The site on tick TNF receptor-associated factor 3 posed a problem of mixed chemistry. Built mostly from loops, it set a tryptophan, cysteines and small greasy side chains among charged ones, so a nanobody had to cover nonpolar surface without stranding a charge. Every structure and outcome here was computed, and none was measured.

The target: MPDRGGLRALHRLCDSVTGANWRLTRFEDELTVNQYACRVCHVIPSTTVVLPCSHILCEQCLTGCVVQNGGSICPLDAQPFCEDECQKLKLPAKTKHNLKAHCWNEADGCQFVGSVDAVLLHFDRECAFHALQCPRCEQRILRTDIAAHCFRVLPELLL

The starting nanobody, numbered sequentially like the target: EVQLQESGGGLVQAGGSLRLSCAASGRTSSIYIMGWFRQAPGKEREFVAEIILSLGATYYADSVKGRFTISRDNAKNTVYLQMNSLKPEDTAVYYCAALVDGDGLTEYWGQGTQVTVSS

The predicted pose of the binder on its target:
């Protein structure tokens, strides 16, 4: 497999920012993100659960840790714990909003960086590296070329 | 490598139901998330639902909460999307996706299955 070292730093803001739910996102401030990101699903939640073993989960993954006996087991190291031994950390809305992220077209050459809201707006409306699916031929065509492609583009682009 | 095969798409009337299936094959033990996305003509592909295979935790897009349910089989190599109370705006190509944690996170995608909801 090709080396994709930056991909291990990818995280998700599921349920945090409309339109960004699964988009694997590279954040600049890895230290801050690592304080809050779930170690199982990589979501950066509004509420982070810190287990007694120090592993970090979102609340959804915490509910999956309960075993048949009613106890809980850490999914990462198999250590048992009780929910009342866990610490909950809230990620302040301002801190989450100010996280700096790279555009999702970074691999194609885009160098835009901003808050997730700014990246979403840039990605959705402005990014020159973004490709859209043509509604007529289902080919992916750059945003700047889509109108010409769909209207009267050379026939080979309809393949 | 992971291969994904969708099935279950088709034409259905508004208010109806469909169940999509996605079977994973290949190195399936490395898959930790499976999910569904959809793309309507002229729109960006959007997240629909996901399931964390190790724990069974699920997440849904707001537009489908309460109507769609993602689930998995006991072997964790097939996921299902039960779509109820379908609306014309649910019309799209639905893609299965898998997130594999190996030497970095790698996304695998199925070929897609068409869902058409008529009024």
């Amino acid at each position: 497999m090709p080396d994709r070292g930056g991909l291990r730093a990818l995280h998700r803001l599921c349920d945090s920012v409309t339109g960004a739910n699964w988009r694997l996102t590279r954040f600049e401030d890895e230290l801050t993100v690592n304080q809050y990101a779930c170690r199982v699903c990589h979501v950066i939640p509004s509420t982070t659960v810190v287990l007694p073993c120090s592993h970090i989960l979102c609340e959804q993954c915490l509910t999956g840790c309960v075993v048949q006996n009613g106890g809980s087991i850490c999914p990462l190291d198999a250590q048992p714990f009780c929910e009342d031994e866990c610490q909950k950390l809230k990620l302040p809305a301002k801190t989450k909003h100010n996280l700096k992220a790279h555009c999702w077209n970074e691999a194609d050459g885009c160098q835009f960086v901003g808050s997730v809201d700014a990246v979403l707006l840039h990605f959705d409306r402005e990014c020159a590296f973004h490709a859209l699916q043509c509604p007529r031929c289902e080919q992916r065509i750059l945003r700047t070329d889509i109108a010409a492609h769909c209207f009267r583009v050379l026939p080979e682009l309809l393949l | 490598e992971v291969q994904l095969q969708e099935s279950g798409g088709g034409l259905v009337q508004a208010g109806g139901s469909l169940r999509l299936s996605c079977a994973a094959s290949g190195r399936t033990s490395s898959i930790y998330i499976m999910g569904w996305f959809r793309q309507a003509p002229g729109k960006e592909r959007e997240f629909v639902a996901e399931i964390i295979l190790s724990l069974g935790a699920t997440y849904y897009a707001d537009s489908v909460k309460g109507r769609f349910t993602i689930s998995r089989d006991n072997a964790k190599n097939t996921v299902y999307l039960q779509m109820n109370s379908l609306k014309p705006e649910d019309t799209a190509v639905y893609y299965c996706a898998a997130l594999v944690d190996g030497d970095g996170l790698t996304e695998y995608w199925g070929q897609g299955t068409q869902v058409t909801v008529s009024s």

In this first reference, the binder's CDR2 lay against the target's Cys41, Gln60 and Cys61, while its framework helped cover the target's Trp22 and its CDR3 reached Leu24. All swaps were on the binder.

The first round changed alanine 57 to valine, aspartate 103 to arginine and threonine 106 to tyrosine, and ranked lower. Ala57, in CDR2, had rested on the target's Gln60 and Cys61, while the two CDR3 positions had contributed little. The variant had no reliable placement, so contacts could not explain the loss.

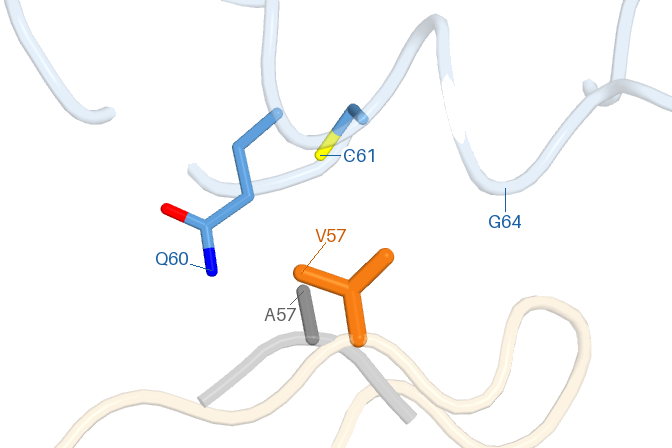
Alanine 57 to valine near the target's Gln60, Cys61 and Gly64, with the old side chain gray, the new orange and the target's residues blue. Only one of the repeated predictions is pictured each time, with dashes for its possible hydrogen bonds; the description keeps to bonds found in a majority of the models.

Glutamate 50 to threonine, isoleucine 52 to methionine and glutamate 107 to tyrosine together ranked far lower. In CDR2, Glu50 had formed a salt bridge with the target's Arg12, and Ile52 had met its Cys41 and Cys61; Glu107, in CDR3, had touched its Leu24. Neutral threonine could not replace that charge pairing, a possible reason the docking became uncertain.

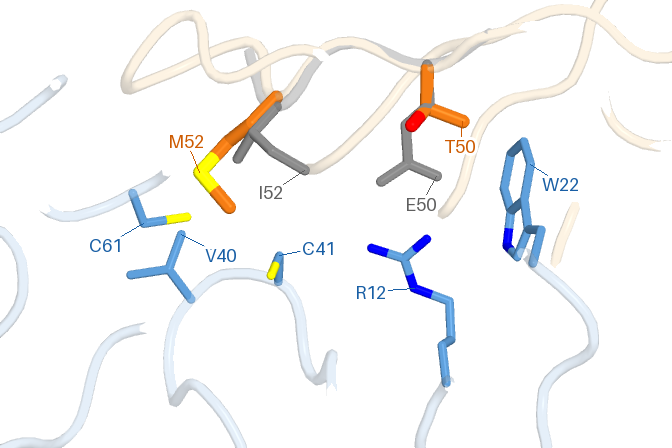
Isoleucine 52 to methionine and glutamate 50 to threonine, overlaid on the earlier pose near the target's Arg12, Cys41 and Cys61.

Round three combined glutamate 50 to threonine, leucine 99 to tyrosine and glutamate 107 to lysine. It ranked far lower, with no dependable pose. The salt bridge was sacrificed again, and both CDR3 residues touching the target's Leu24 were replaced.

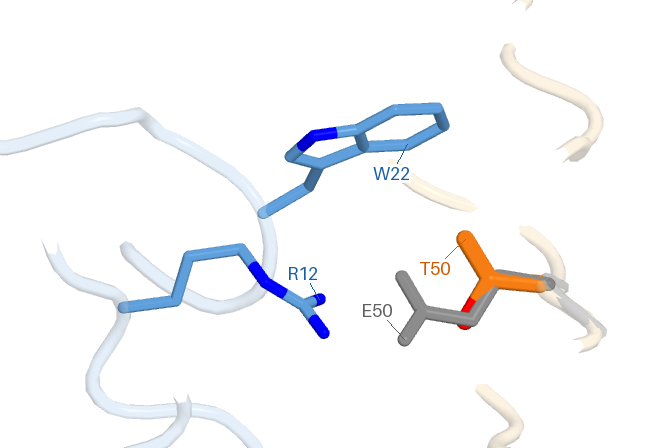
Glutamate 50 to threonine, overlaid on the earlier pose beside the target's Arg12 and Trp22.

With isoleucine 52 to phenylalanine, alanine 97 to glycine and leucine 105 to phenylalanine, the design ranked far lower and its position was unresolved. A ring may have fitted poorly where Ile52 met the target's cysteines. In CDR3, glycine removed the methyl touching the target's Trp22, while Leu105 had only grazed its Leu7 and Leu10.

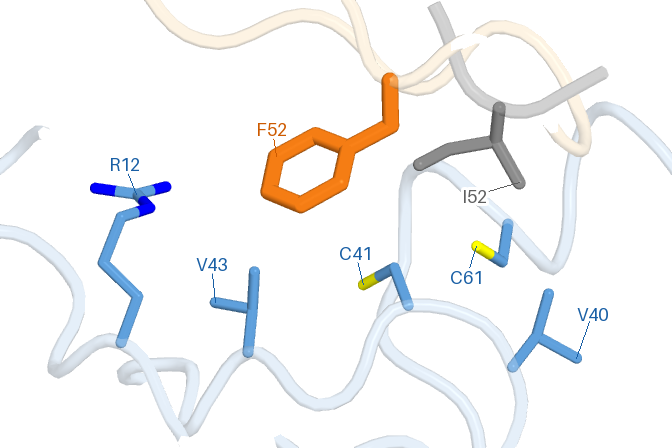
Isoleucine 52 to phenylalanine near the target's Val40, Cys41 and Cys61.

Next came isoleucine 33 to glutamine, isoleucine 52 to asparagine and alanine 57 to asparagine, which ranked far lower. Ile33, in CDR1, had touched the target's Trp22, and the other two its Cys61. No clear complex emerged, perhaps because amides are costly to bury without hydrogen-bond partners.

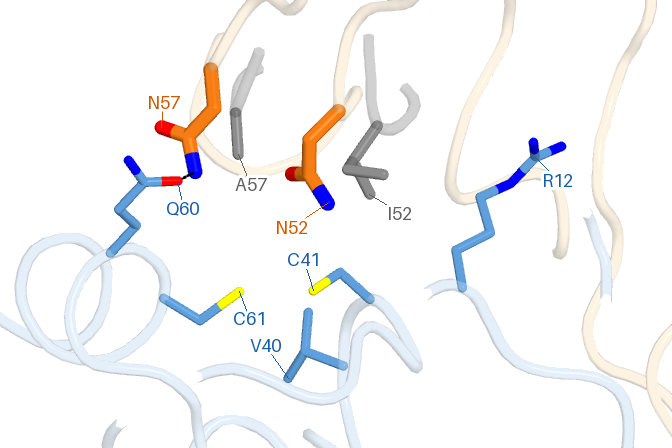
Alanine 57 and isoleucine 52, each to asparagine, near the target's Cys41, Gln60 and Cys61.

Tyrosine 32 to valine, tyrosine 59 to tryptophan and threonine 106 to tyrosine left the ranking about level. Val32, in CDR1, lost tyrosine's hydrogen bond to the target's His42. Trp59, in CDR2, kept the target's Cys14 and Gln60 and added Trp22, Cys41, Val43 and Cys58, while Tyr106 brushed its Arg12. The shifted binder gained framework salt bridges but lost Phe37's contact with the target's Trp22, so gains may have offset losses. The reference stayed.

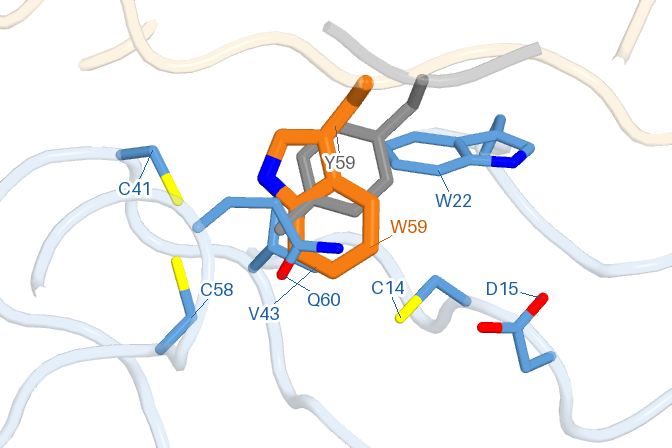
Tyrosine 59 to tryptophan among the target's Cys14, Trp22, Cys41, Val43, Cys58 and Gln60.

Round seven, tyrosine 32 to threonine, leucine 99 to glycine and leucine 105 to isoleucine, ranked far lower and could not be placed with confidence. Giving up Tyr32 had just been tolerated, which cast more suspicion on CDR3, where glycine left no side chain to cover the target's Leu24.

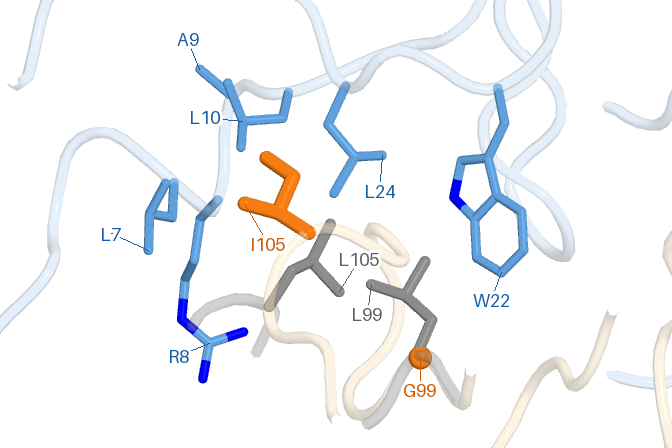
Leucine 105 to isoleucine and leucine 99 to glycine, overlaid on the earlier pose near the target's Leu7, Leu10 and Leu24.

Swapping glutamate 50 to isoleucine, glycine 102 to alanine and tyrosine 108 to asparagine sent the design far lower, its orientation uncertain. The two CDR3 residues had made little or no contact, so the likeliest cost was leaving the target's Arg12 without its acidic partner.

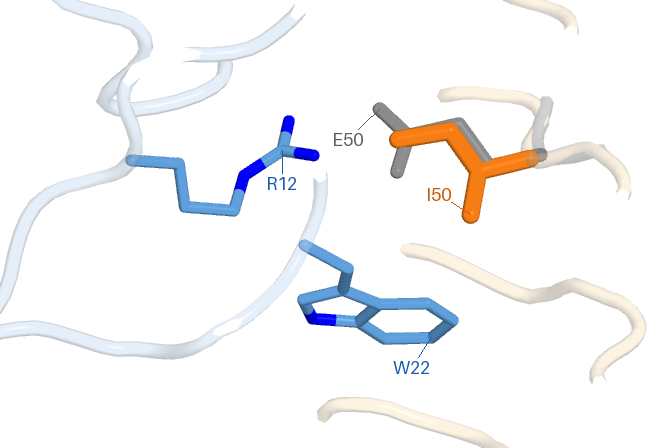
Glutamate 50 to isoleucine, overlaid on the earlier pose beside the target's Arg12 and Trp22.

Within CDR3, aspartate 101 to glutamate, leucine 105 to glycine and glutamate 107 to asparagine ranked far lower. Asp101 had paired with the target's Arg8, and glutamate kept the charge but lengthened its reach. Glycine may have loosened the loop, though without a trustworthy pose the cause stayed open.

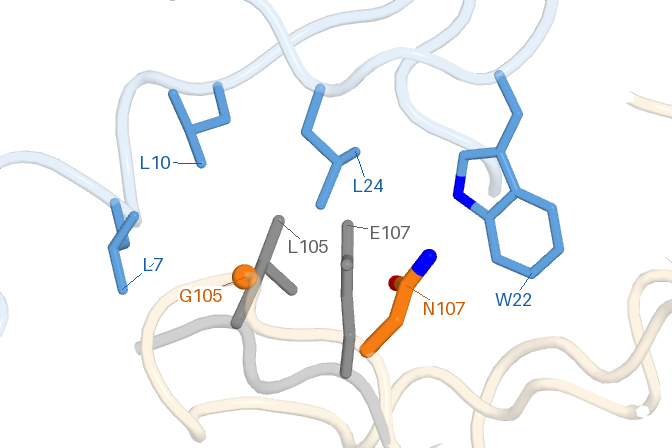
Glutamate 107 to asparagine and leucine 105 to glycine, overlaid on the earlier pose near the target's Leu10 and Leu24.

Round ten brought isoleucine 33 to leucine, leucine 99 to glutamine and aspartate 103 to serine, and fell far lower, with no settled arrangement. Leu33 stayed nonpolar and Asp103 had only skimmed the target's Arg4, so a polar amide facing the target's Leu24 was a plausible liability.

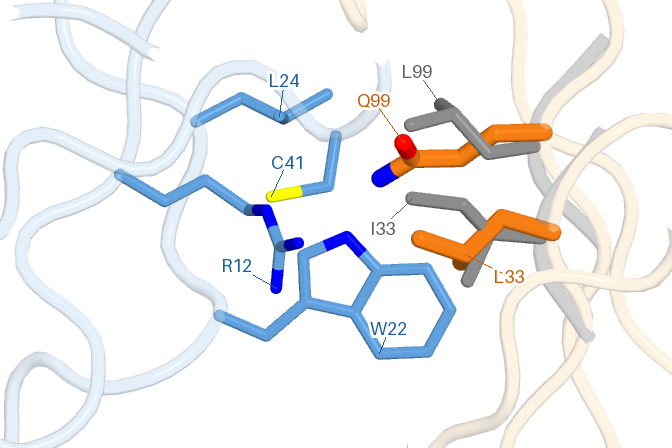
Leucine 99 to glutamine and isoleucine 33 to leucine, overlaid on the earlier pose near the target's Trp22 and Leu24.

Tyrosine 32 to phenylalanine, leucine 55 to phenylalanine and aspartate 103 to arginine ranked about the same. Phe32 still leaned on the target's His42, without the hydrogen bond. In CDR2, Phe55 kept the target's Val40, Gly64 and Pro75 but lost Cys61, and Arg103 found no lasting partner. The rings seemed tolerated in a shifted pose, but the reference was unchanged.

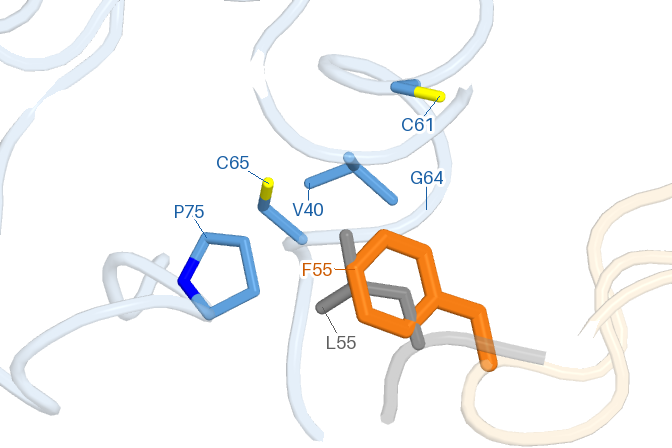
Leucine 55 to phenylalanine near the target's Val40, Cys61, Gly64 and Pro75.

Glutamate 50 to isoleucine, glycine 104 to aspartate and leucine 105 to methionine ranked far lower. Gly104 had made no lasting contact and Leu105 only faint ones. Once again, losing the bridge to the target's Arg12 coincided with losing a credible pose.

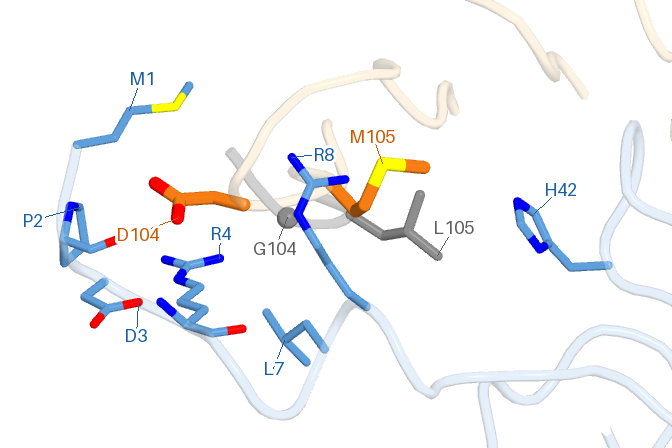
Leucine 105 to methionine and glycine 104 to aspartate, overlaid on the earlier pose near the target's Arg4, Leu7 and Arg8.

Round thirteen joined alanine 57 to valine, threonine 106 to tyrosine and glutamate 107 to tyrosine. It ranked far higher and became the reference, carrying all three forward. Val57 kept the target's Gln60 and Cys61, and Tyr106 grazed its Leu24. Tyr107 retained Leu24 and added hydrogen bonds to the target's Arg12 and Trp22 backbone, its ring and hydroxyl suiting this mixed surface. As the pose moved, the binder's Thr58 gained a backbone hydrogen bond to the target's Gln60, and its Leu105 settled on the target's Leu10.

The comparison with round one pointed toward Tyr107, although that round also carried Arg103. Nor had tyrosine sufficed in round two, where Glu50 and Ile52 were replaced.

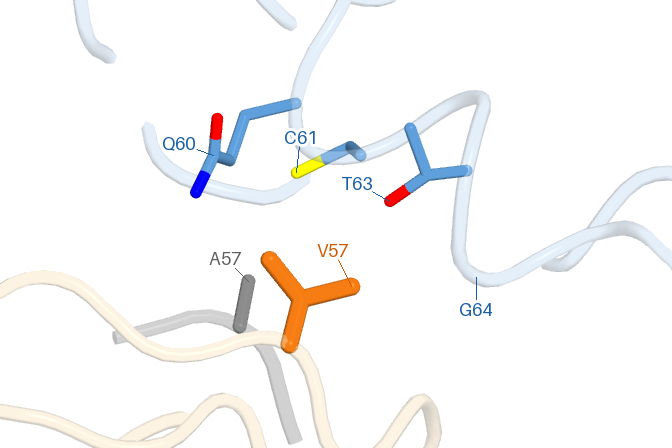
Alanine 57 to valine beside the target's Gln60, Cys61, Thr63 and Gly64.

Against this reference, leucine 55 to asparagine, leucine 99 to glutamate and glycine 102 to isoleucine ranked far lower, with no convincing docking. Gly102 had lacked a steady partner, but Leu55 had covered the target's Cys61 and Gly64, and Leu99 its Leu24. Polar replacements probably suited neither patch.

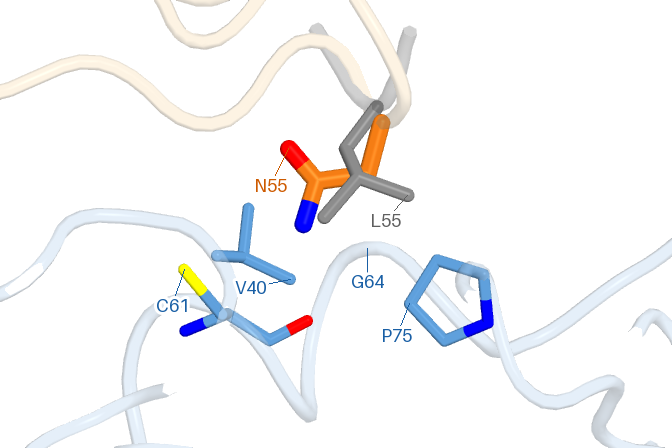
Leucine 55 to asparagine, overlaid on the earlier pose near the target's Val40, Cys61, Gly64 and Pro75.

Tyrosine 32 to isoleucine, isoleucine 33 to glycine and aspartate 103 to arginine ranked higher and were kept. Tyr32 had by now only brushed the target's Val40; Ile32 brushed both it and His42. Arg103, like the aspartate, held no steady contact. Gly33 surrendered the target's Cys41, which the binder's Ile52 and Tyr59 took up, while Leu55 regained the target's Val40. Trimming CDR1 may have made room for CDR2, though no swap was isolated.

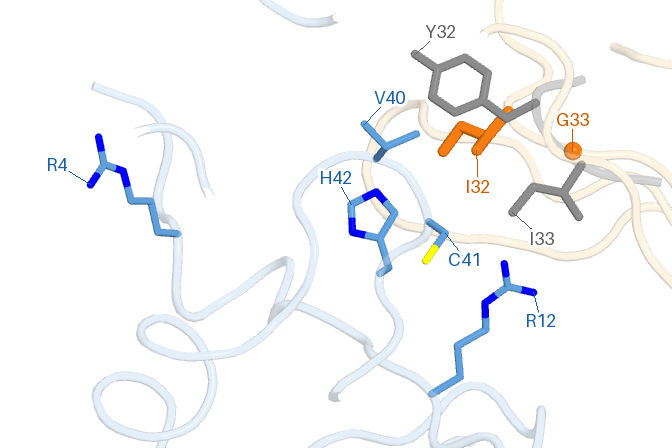
Tyrosine 32 to isoleucine and isoleucine 33 to glycine near the target's Val40, Cys41 and His42.

That design was the best overall, ranking far higher than the start, with a confidently predicted interface: EVQLQESGGGLVQAGGSLRLSCAASGRTSSIIGMGWFRQAPGKEREFVAEIILSLGVTYYADSVKGRFTISRDNAKNTVYLQMNSLKPEDTAVYYCAALVDGRGLYYYWGQGTQVTVSS

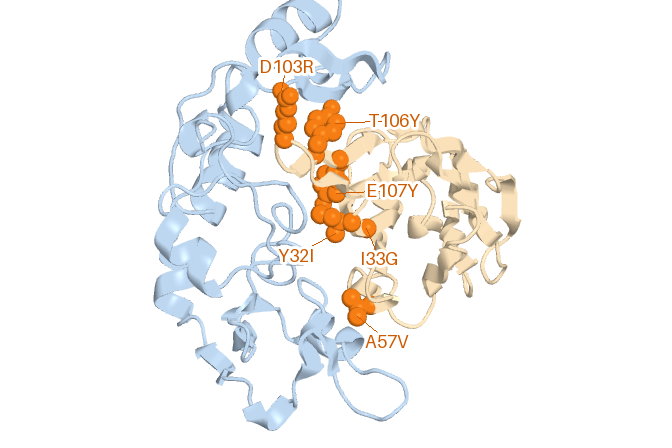
The whole final complex, target pale blue and binder pale orange, with side chains that differ from the start as orange spheres.

The predictions favored an acid at binder position 50 and a tyrosine at 107, both engaging the target's Arg12. They favored nonpolar side chains at 52, 55 and 57 along the target's Val40, Cys41 and Cys61, aromatics at 37, 47 and 59 around its Trp22, and leucines at 99 and 105 over its Leu24. Binder positions 32 and 103 were more forgiving, and 33 could do without a side chain. What they disfavored, always judged from combined swaps, was removing Glu50's charge, replacing Ile52, Leu99 or Leu105, and putting polar groups against the greasy patches.